Researcher: The target is a DUF4649 family protein from Lactococcus, possibly a single domain of it: MLKLKIRMTNGGTYDDEFENVSEFVSLMLDDFPPMDDADEILDVEIDGEKYEFSGTANELYYELVNKK

The starting antibody Fv, numbered sequentially along its heavy (HC) and light (LC) chains, is: VH: EVQLVESGPALVKPTQTLTLTCSFSGFSLYDYRHVDSWIRQPPGKALEWLALITQKISSEYITYSSSLKTRLTISKDTSKSQVVLTMTNMDPVDTATYYCARKPYSGNLGNIFFPLWGRGTLVTVSS VL: QPVLTQPPSASGTPGQRVTISCSGSSSNIGRSSVSWYQQVPGTAPKLLIYGNSKRRSGVPDRFSGSKSATSASLAISGLQSEDEADYYCAALDSSENPEYVFGGGTKLTVL

In silico complex, binder last:
Amino acid sequence: MLKLKIRMTNGGTYDDEFENVSEFVSLMLDDFPPMDDADEILDVEIDGEKYEFSGTANELYYELVNKK
Amino acid sequence: EVQLVESGPALVKPTQTLTLTCSFSGFSLYDYRHVDSWIRQPPGKALEWLALITQKISSEYITYSSSLKTRLTISKDTSKSQVVLTMTNMDPVDTATYYCARKPYSGNLGNIFFPLWGRGTLVTVSS
Amino acid sequence: QPVLTQPPSASGTPGQRVTISCSGSSSNIGRSSVSWYQQVPGTAPKLLIYGNSKRRSGVPDRFSGSKSATSASLAISGLQSEDEADYYCAALDSSENPEYVFGGGTKLTVL
């Protein structure tokens, strides 16, 4: 279970969750991805444990695609 | 490819309950992650949003048009790949084309849009 | 009294640029993304613009969207006869219960 807290470029925040890293990576390549590449990732939790990360959704994508 | 088809009665009498079904065919790997919505349009008038339902792994969220919420129920039948709208106490002013629409991936509610629409079904409310 | 206000009509001649406004509030356009839909009479609406300014795949680049504070705008440059349609803006309104709202629609006539 991957859980994220995201801040949109307009300043609003929301949470989203993914069954696993593979789902997140696949969805980020979709025609209508779950978030903008430029959205800020405020918090990352993988399988119930905090994952230390700071950056954009696009940067998180590249970090996580290398763990697949 | 995902396709949306509305079904239900073309004619309803005043005071009756309308039940509309949106059937989804086709699929993608992550087809369970979506926002489904009903929108109506009276002849020659503007689009009016009615309801939406989202599906997330751990939660489901439903919201209704505030002016119609006491008359509307939206539900999902995941076993049949269907979304159902029920609208009570129908009146001639409810005569409209009813559309279902889908955003294939759920996200935050502040970024809702509908790339997928059914062709619509005309519901006439008349004695 | 639509929550999002659009002019009821707009017009232009082929080749001109036309803009369609959408006025909202801090509870909708001010905190939520704007989408634009095109509707040719007798057909279902078609998504043109989402995320304030992103064009759907297959939409010509002469269509553009923008947002400033609590207002949004759809611009159509190089106007063509097939652009004659109804246009709707839409956004989530969060003033009380979240609900998706459409503007009143703008009928675009190409002269």
């Amino acid at each position: 279970m991957l859980k994220l807290k995201i801040r949109m470029t307009n300043g609003g925040t929301y949470d989203d969750e993914f069954e696993n890293v593979s789902e997140f990576v696949s969805l980020m390549l979709d025609d209508f991805p779950p978030m903008d590449d430029a959205d800020e990732i405020l918090d990352v939790e993988i399988d119930g444990e905090k994952y230390e990360f700071s950056g954009t959704a696009n940067e998180l994508y590249y970090e996580l695609v290398n763990k697949k | 490819e995902v396709q949306l088809v509305e079904s239900g009665p073309a004619l309803v009498k005043p005071t009756q309950t309308l039940t509309l079904t949106c059937s989804f065919s086709g699929f993608s790997l992550y087809d369970y992650r979506h926002v489904d919505s009903w929108i109506r349009q009276p002849p020659g008038k503007a689009l009016e949003w009615l309801a939406l339902i989202t599906q997330k792994i751990s939660s489901e969220y439903i919201t209704y048009s505030s002016s119609l919420k006491t008359r509307l129920t939206i539900s999902k039948d995941t076993s049949k790949s269907q979304v159902v709208l029920t609208m009570t106490n129908m009146d001639p002013v409810d005569t409209a084309t009813y559309y279902c629409a889908r955003k294939p991936y759920s996200g935050n509610l502040g970024n809702i849009f509908f790339p997928l629409w059914g062709r619509g079904t005309l519901v006439t409310v008349s004695s | 009294q639509p929550v999002l206000t659009q002019p009821p009509s707009a017009s232009g001649t082929p080749g001109q640029r036309v803009t369609i406004s959408c006025s909202g509030s801090s509870s909708n356009i001010g905190r939520s993304s704007v989408s634009w839909y095109q509707q040719v009479p007798g057909t279902a609406p078609k998504l043109l613009i989402y995320g304030n300014s992103k064009r759907r795949s297959g939409v010509p680049d002469r269509f553009s969207g923008s947002k400033s504070a609590t207002s949004a705008s759809l611009a159509i440059s190089g106007l063509q006869s097939e652009d004659e349609a109804d246009y709707y803006c839409a956004a989530l309104d969060s003033s009380e219960n979240p609900e998706y709202v459409f503007g009143g629609g703008t009928k675009l006539t190409v002269l």

Modeller: Every structure, and every gain, loss or lack of change, is a computational estimate rather than a measurement.

Researcher: What do HC Lys56→Arg and LC Arg31→Asp do?

Modeller: They are predicted to be tolerated. In CDR-H2, arginine keeps lysine's hydrogen bond to the target's Asp15 backbone, and LC Arg31 only grazes target Asn10 to begin with. The parent sequence stays.

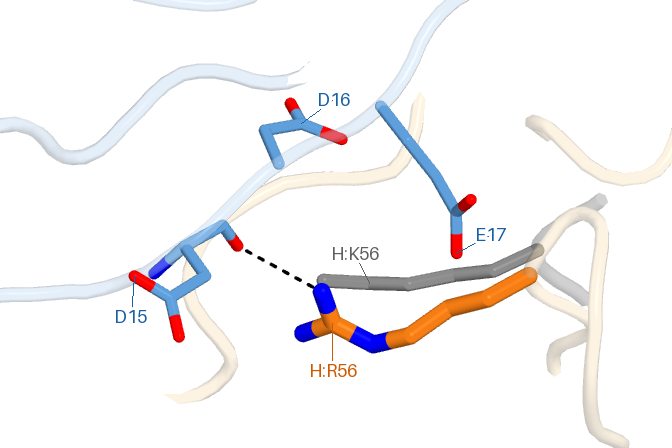
HC Lys56→Arg beside Asp15, Asp16 and Glu17, with the old side chain gray, the new one orange and target residues blue. Only one of the repeated predictions is pictured each time, with dashes for its possible hydrogen bonds; the text goes by what most predictions agree on, which may be fewer bonds.

Researcher: And HC Tyr30→Lys with HC Tyr32→Phe, in CDR-H1?

Modeller: No real change is predicted, so the parent stands. Position 30 stops packing against the target's helical Glu23, Ser26 and Leu27, and position 32 loses the hydroxyl that bonds to Glu23. Neither contact seems essential.

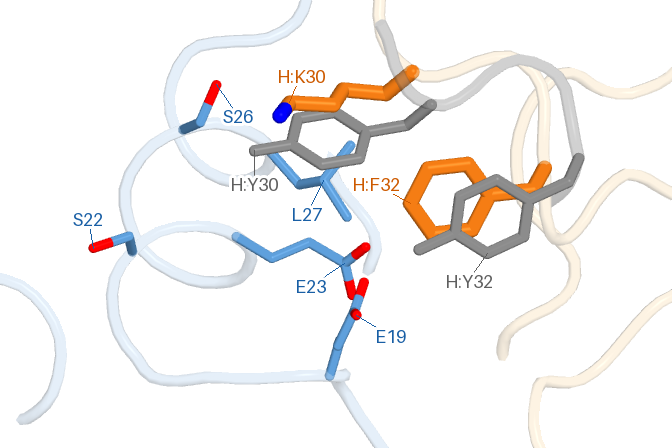
HC Tyr30→Lys and Tyr32→Phe near target Glu23, Ser26 and Leu27.

Researcher: How about HC Arg33→Asn with LC Arg31→Ile?

Modeller: This mutant is predicted to be tolerated, without replacing the parent. Asn33 gives up arginine's salt bridges to target Asp16 and Glu23 but still hydrogen-bonds to the Glu17 backbone, which may matter more than the charge. LC Ile31 makes no lasting contact.

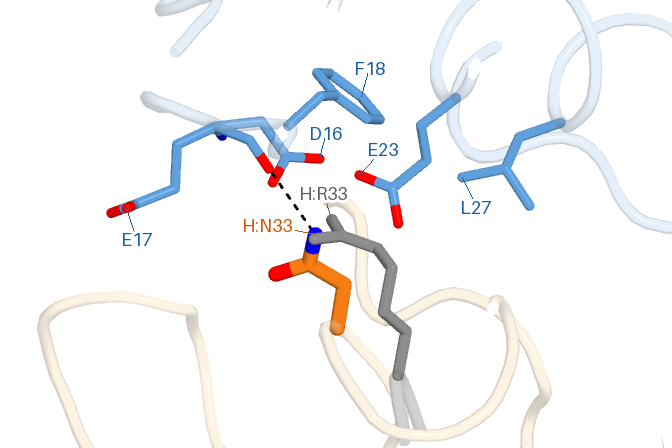
HC Arg33→Asn among target Asp16, Glu17, Phe18 and Glu23.

Researcher: What if HC Arg33→Ser, Ser58→Asn and Tyr105→Phe come together?

Modeller: The combination is predicted to be damaging. No reliable binding arrangement emerges, so the cause is unclear. In the parent, Arg33 and Ser58 both hydrogen-bond to target Glu17, while Tyr105 in CDR-H3 rests on Leu27 and Pro34.

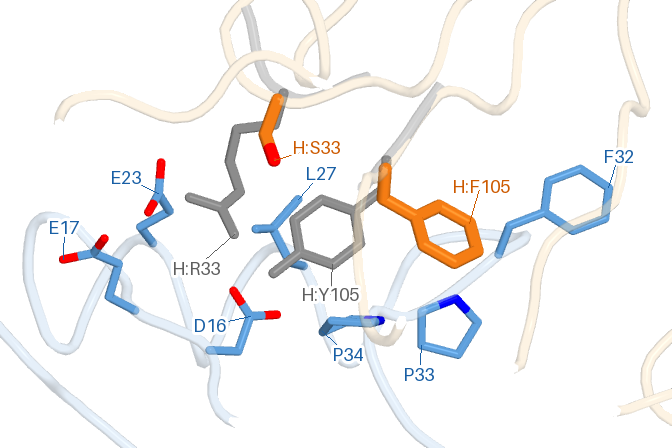
HC Tyr105→Phe and Arg33→Ser, overlaid on the parent's pose, near target Glu17, Leu27 and Pro34.

Researcher: What about HC Ile57→Leu, HC Gly110→Thr and LC Asn97→Gly?

Modeller: The predicted effect is neutral, and the parent is kept. Leu57 retains isoleucine's packing on target Met1 and Glu17 but lets go of Phe18 and Glu19. Thr110 just brushes target Met8, and LC position 97 has no stable contact either way.

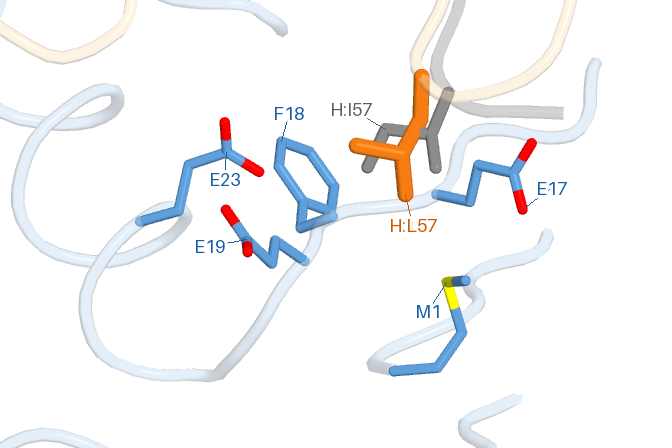
HC Ile57→Leu beside target Met1, Glu17, Phe18 and Glu19.

Researcher: And HC Tyr32→Gly with HC Ser58→Thr?

Modeller: The pair is predicted to be tolerated, with no gain over the parent. Threonine keeps a hydroxyl and still bonds to target Glu17, although its backbone no longer does. Tyr32's bond to Glu23 again looks dispensable.

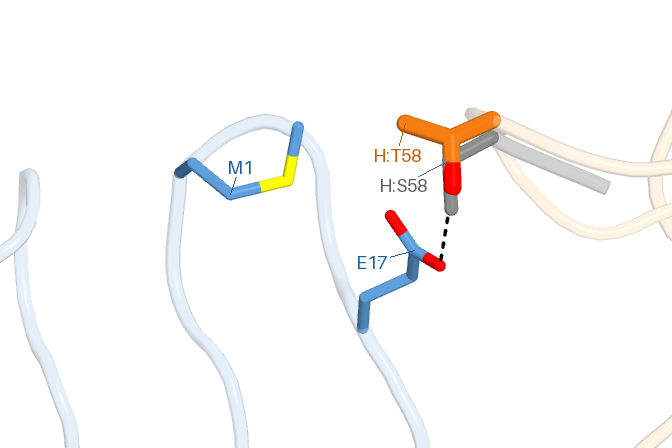
HC Ser58→Thr next to target Met1 and Glu17.

Researcher: What happens with HC Tyr30→Asn, Arg33→Pro and Asn108→Tyr?

Modeller: They are predicted to be damaging, and the complex cannot be placed with confidence. Proline has no side-chain donor for the target's Glu17 backbone and may distort CDR-H1, but the other substitutions could contribute.

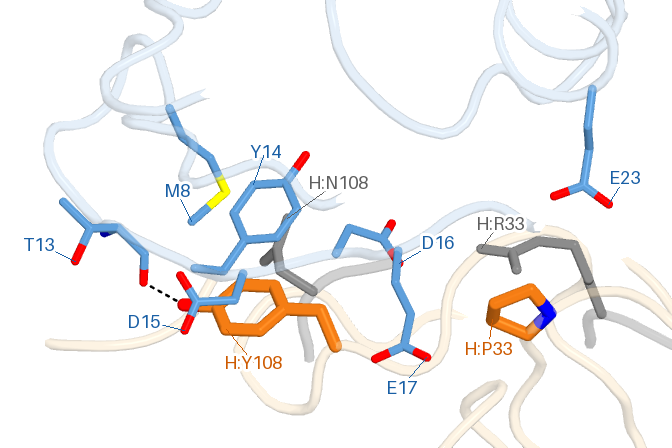
HC Arg33→Pro and Asn108→Tyr near target Met8, Tyr14, Glu17 and Glu23.

Researcher: How does HC Asn108→Tyr fare with HC Gly107→Leu and LC Ser32→Asn?

Modeller: It is predicted to be tolerated in this company, and the parent remains. Tyr108 lies against the target's strand residues Met8 and Tyr14, as asparagine does, while the other two make no steady contact. That shifts suspicion for the previous mutant toward HC positions 30 and 33.

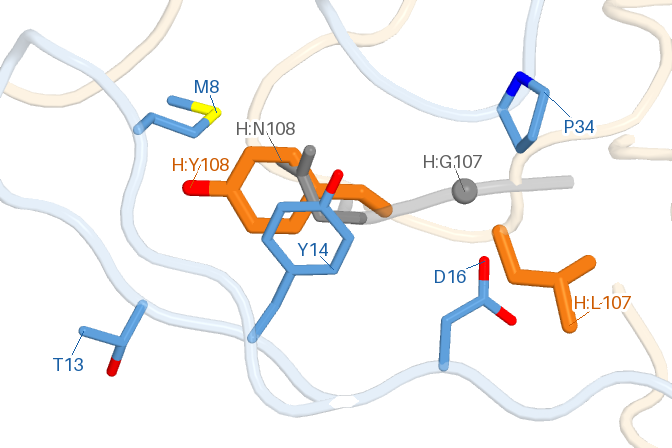
HC Asn108→Tyr and Gly107→Leu near target Met8, Tyr14 and Pro34.

Researcher: What about HC Val35→Gly with HC Ser106→Val?

Modeller: This pair is predicted to be strongly advantageous and becomes the parent sequence. Position 35 has no steady target contact, and Val106 only skims target Pro33 and Pro34, whereas serine skims Asp16. The gains are nearby in CDR-H3: Pro104 packs against target Phe32, Tyr105 against Asp16, and Gly107 forms a backbone-to-backbone hydrogen bond with Pro34. A reseated loop may outweigh the lost Arg33 salt bridge to Asp16 and Ser58 bond to Glu17, though neither substitution can be credited alone.

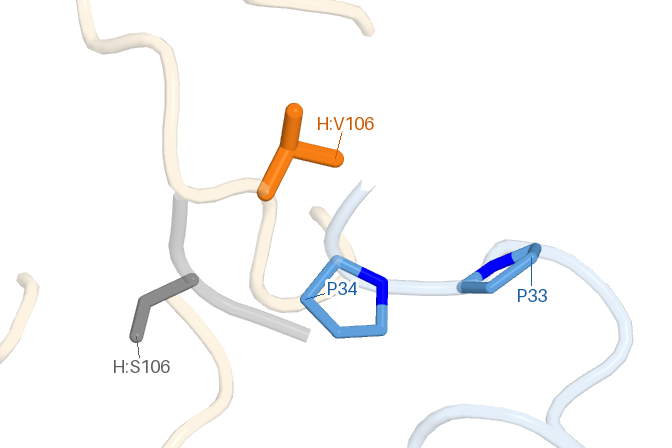
HC Ser106→Val by target Pro33 and Pro34, with the old binder overlaid on the new pose.

Researcher: On that parent, what do HC Arg33→Lys, Pro104→Tyr and Pro115→Gln do?

Modeller: Severe damage is predicted, with no dependable pose. Both prolines pack against target Phe32 in the parent, so replacing them may disturb CDR-H3's shape and its hydrophobic contact. Lysine keeps the charge at 33 but may not reproduce arginine's hydrogen bonding.

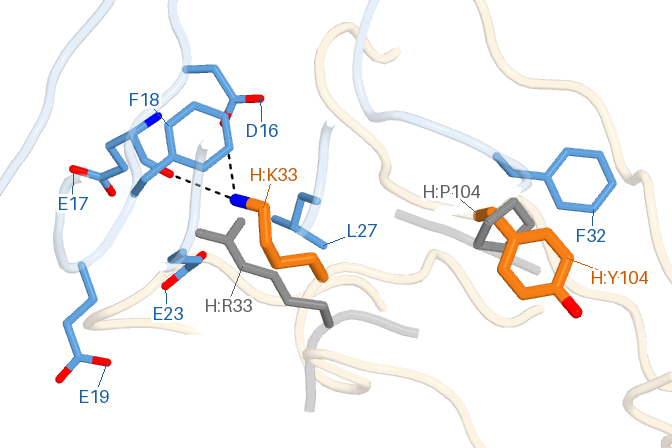
HC Arg33→Lys and Pro104→Tyr near target Glu17, Glu23 and Phe32.

Researcher: And HC Pro104→Leu with LC Lys54→Asn?

Modeller: These are predicted to be damaging. Leucine, although hydrophobic, loses the contact with target Phe32, and Asn54 in CDR-L2 loses the salt bridge to Asp36. HC Tyr105 also trades target Asp16 for Leu27 and Asp30, hinting that the loop shifts without its proline.

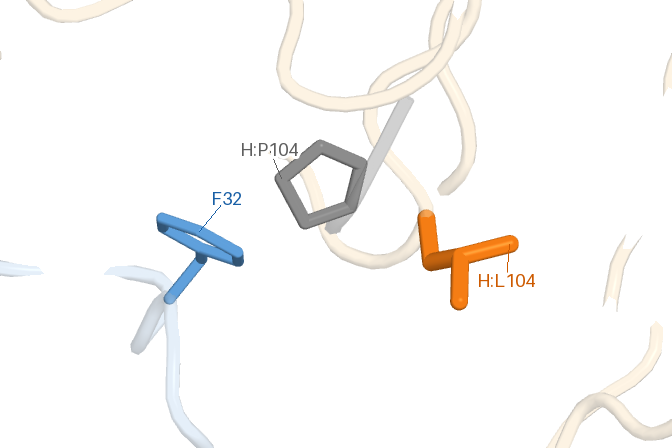
HC Pro104→Leu beside target Phe32.

Researcher: What comes of HC Tyr30→His and LC Ser94→Asp?

Modeller: The mutant is predicted to be advantageous and is the new parent. The smaller histidine ring still packs on target Ser26 and Leu27 and adds a hydrogen bond to Ser26, while HC Tyr32 takes over packing on Glu23. LC position 94 has no steady contact, so histidine is the likelier contributor, though it is not isolated.

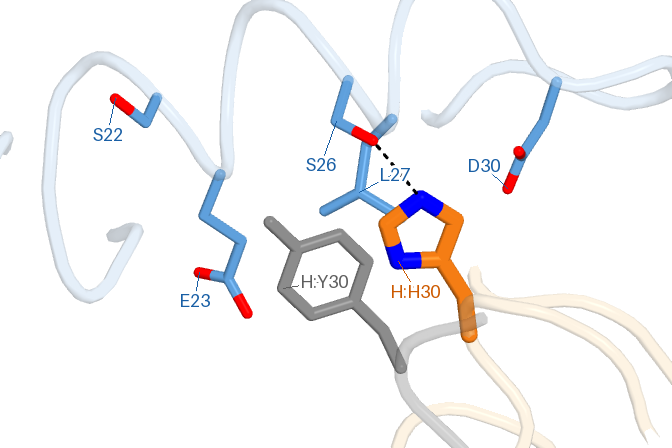
HC Tyr30→His against target Glu23, Ser26 and Leu27.

Researcher: How about HC Tyr105→Phe with HC Phe113→Trp?

Modeller: They are predicted to be highly damaging, leaving no trustworthy pose. The parent's Tyr105 hydrogen-bonds to target Asp16, which phenylalanine's side chain cannot do, and tryptophan may be too bulky where Phe113 meets target Phe32. Either could be responsible.

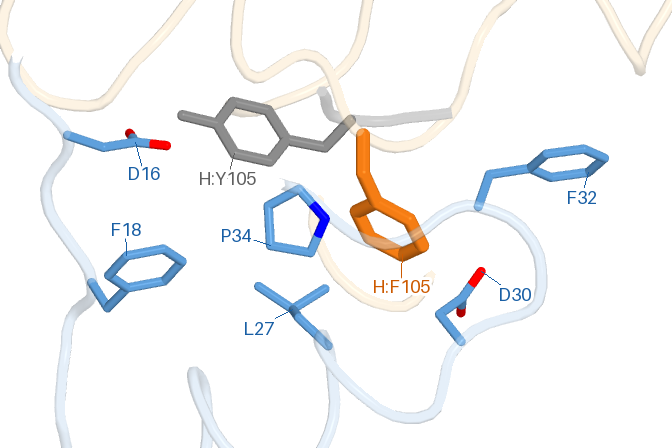
HC Tyr105→Phe near target Asp16, Phe32 and Pro34.

Researcher: And HC Arg33→Tyr, Ile57→Phe and Pro104→Ala?

Modeller: This set is also predicted to be very damaging. Tyr33 loses the salt bridge to target Glu23 and bonds to the backbone of Glu19 instead of Glu17. His30 and Tyr32 lose their hydrogen bonds to the target helix, and Phe57 leaves Glu17 for Met1 and Glu19. Ala104 still touches Phe32, so disruption around CDR-H1 is a plausible cause.

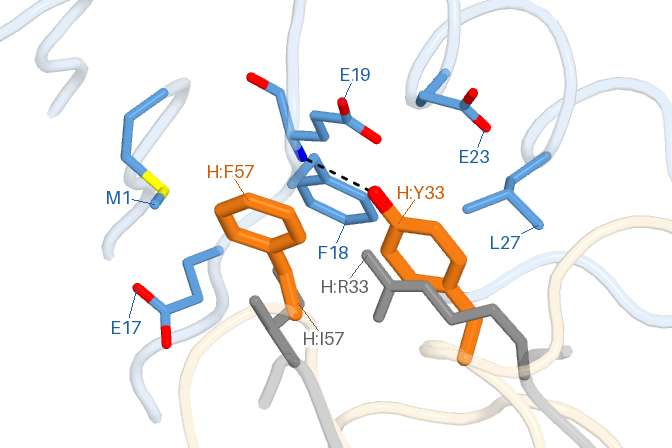
HC Arg33→Tyr and Ile57→Phe among target Met1, Glu17, Glu19 and Glu23.

Researcher: What about HC Pro115→Ile and LC Tyr50→Met?

Modeller: Both together are predicted to be tolerated, and the parent is unchanged. Each still packs against target Phe32, suggesting that hydrophobic cover matters more here than exact shape. The LC Lys54 salt bridge to Asp36 disappears without evident cost.

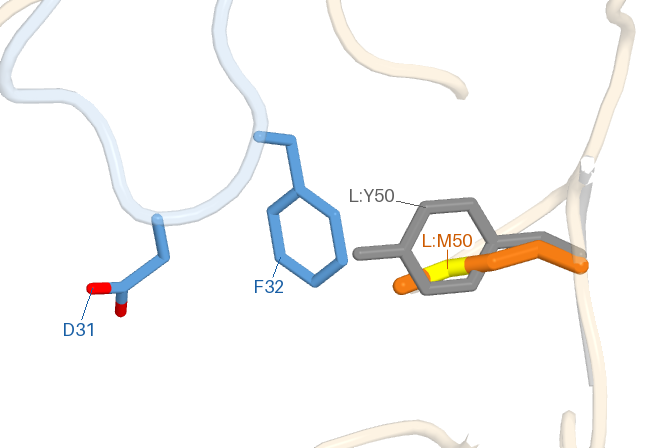
LC Tyr50→Met beside target Asp31 and Phe32.

Researcher: What do HC Ile57→Lys and HC Pro104→Phe give?

Modeller: The prediction is heavily damaging, with no credible arrangement to inspect. In the parent, Ile57 rests on target Glu17 and Pro104 on Phe32. Every mutant replacing Pro104 fares worse, which makes it the main suspect.

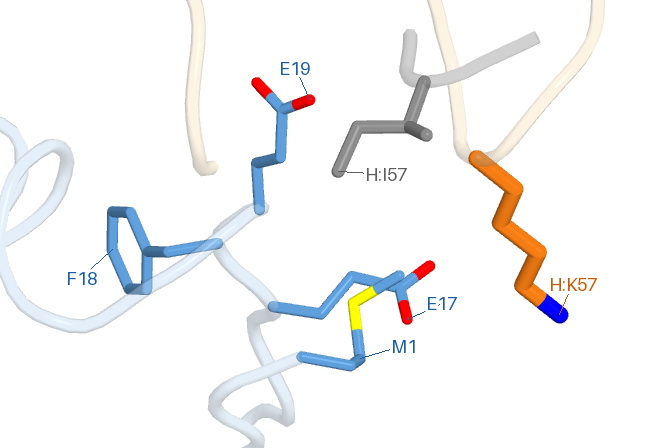
HC Ile57→Lys, overlaid on the parent's pose, near target Met1, Glu17 and Glu19.

Researcher: And HC Ile57→Lys with HC Ser59→Thr and Gly110→Leu?

Modeller: This combination is predicted to be advantageous and is carried forward. Lys57 extends the packing from target Glu17 to Asp15 and Asp16. Its positive charge plausibly suits this acidic strand, although no salt bridge appears. Thr59 and Leu110 make no stable contact but could help indirectly. The result also points to Phe104 as the problem in the previous mutant.

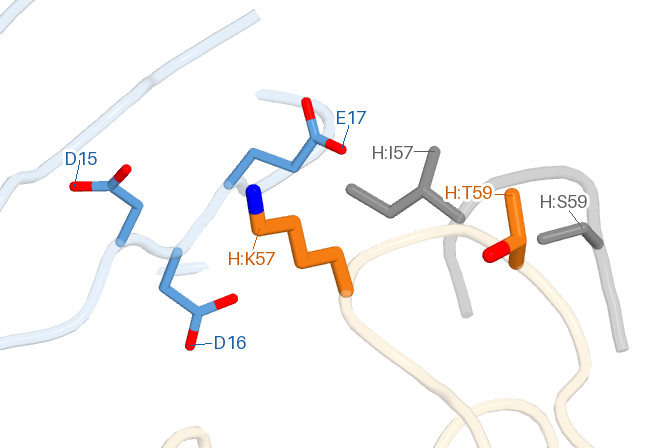
HC Ile57→Lys and Ser59→Thr by target Asp15, Asp16 and Glu17, with the old binder overlaid on the new pose.

Researcher: Which design is best overall?

Modeller: That last mutant, which is predicted to be far better than the start and has a confidently modelled interface. It carries HC Tyr30→His, Val35→Gly, Ile57→Lys, Ser59→Thr, Ser106→Val and Gly110→Leu, plus LC Ser94→Asp: VH: EVQLVESGPALVKPTQTLTLTCSFSGFSLHDYRHGDSWIRQPPGKALEWLALITQKKSTEYITYSSSLKTRLTISKDTSKSQVVLTMTNMDPVDTATYYCARKPYVGNLLNIFFPLWGRGTLVTVSS VL: QPVLTQPPSASGTPGQRVTISCSGSSSNIGRSSVSWYQQVPGTAPKLLIYGNSKRRSGVPDRFSGSKSATSASLAISGLQSEDEADYYCAALDDSENPEYVFGGGTKLTVL

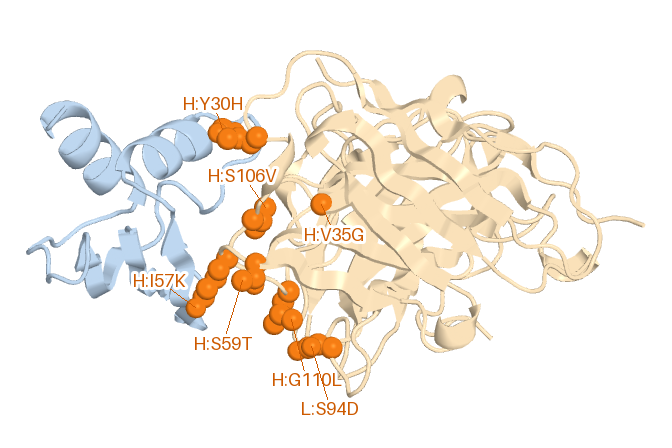
The final complex, with the target pale blue, the binder pale orange and side chains that differ from the start as orange spheres.

Researcher: So what does this target want from a binder?

Modeller: The predictions favor hydrophobic cover for the target's Phe32, supplied by HC Pro104, Phe113 and Pro115 and LC Tyr50, with room for other nonpolar residues at the last two. They favor a CDR-H3 with Gly107 bonded to target Pro34 and Tyr105 bonded to Asp16, as seen once HC Gly35 and Val106 are present.

On the target's acidic strand and neighboring helix, they favor hydrogen-bond donors and positive charge: HC Lys57 along Asp15 to Glu17, Arg33 linking the Glu17 backbone with Glu23, and His30 bonding to Ser26 and Asp30.

They argue against replacing HC Pro104, removing Tyr105's hydroxyl, or putting serine, proline, lysine or tyrosine at HC position 33, although each of those substitutions appears only alongside others.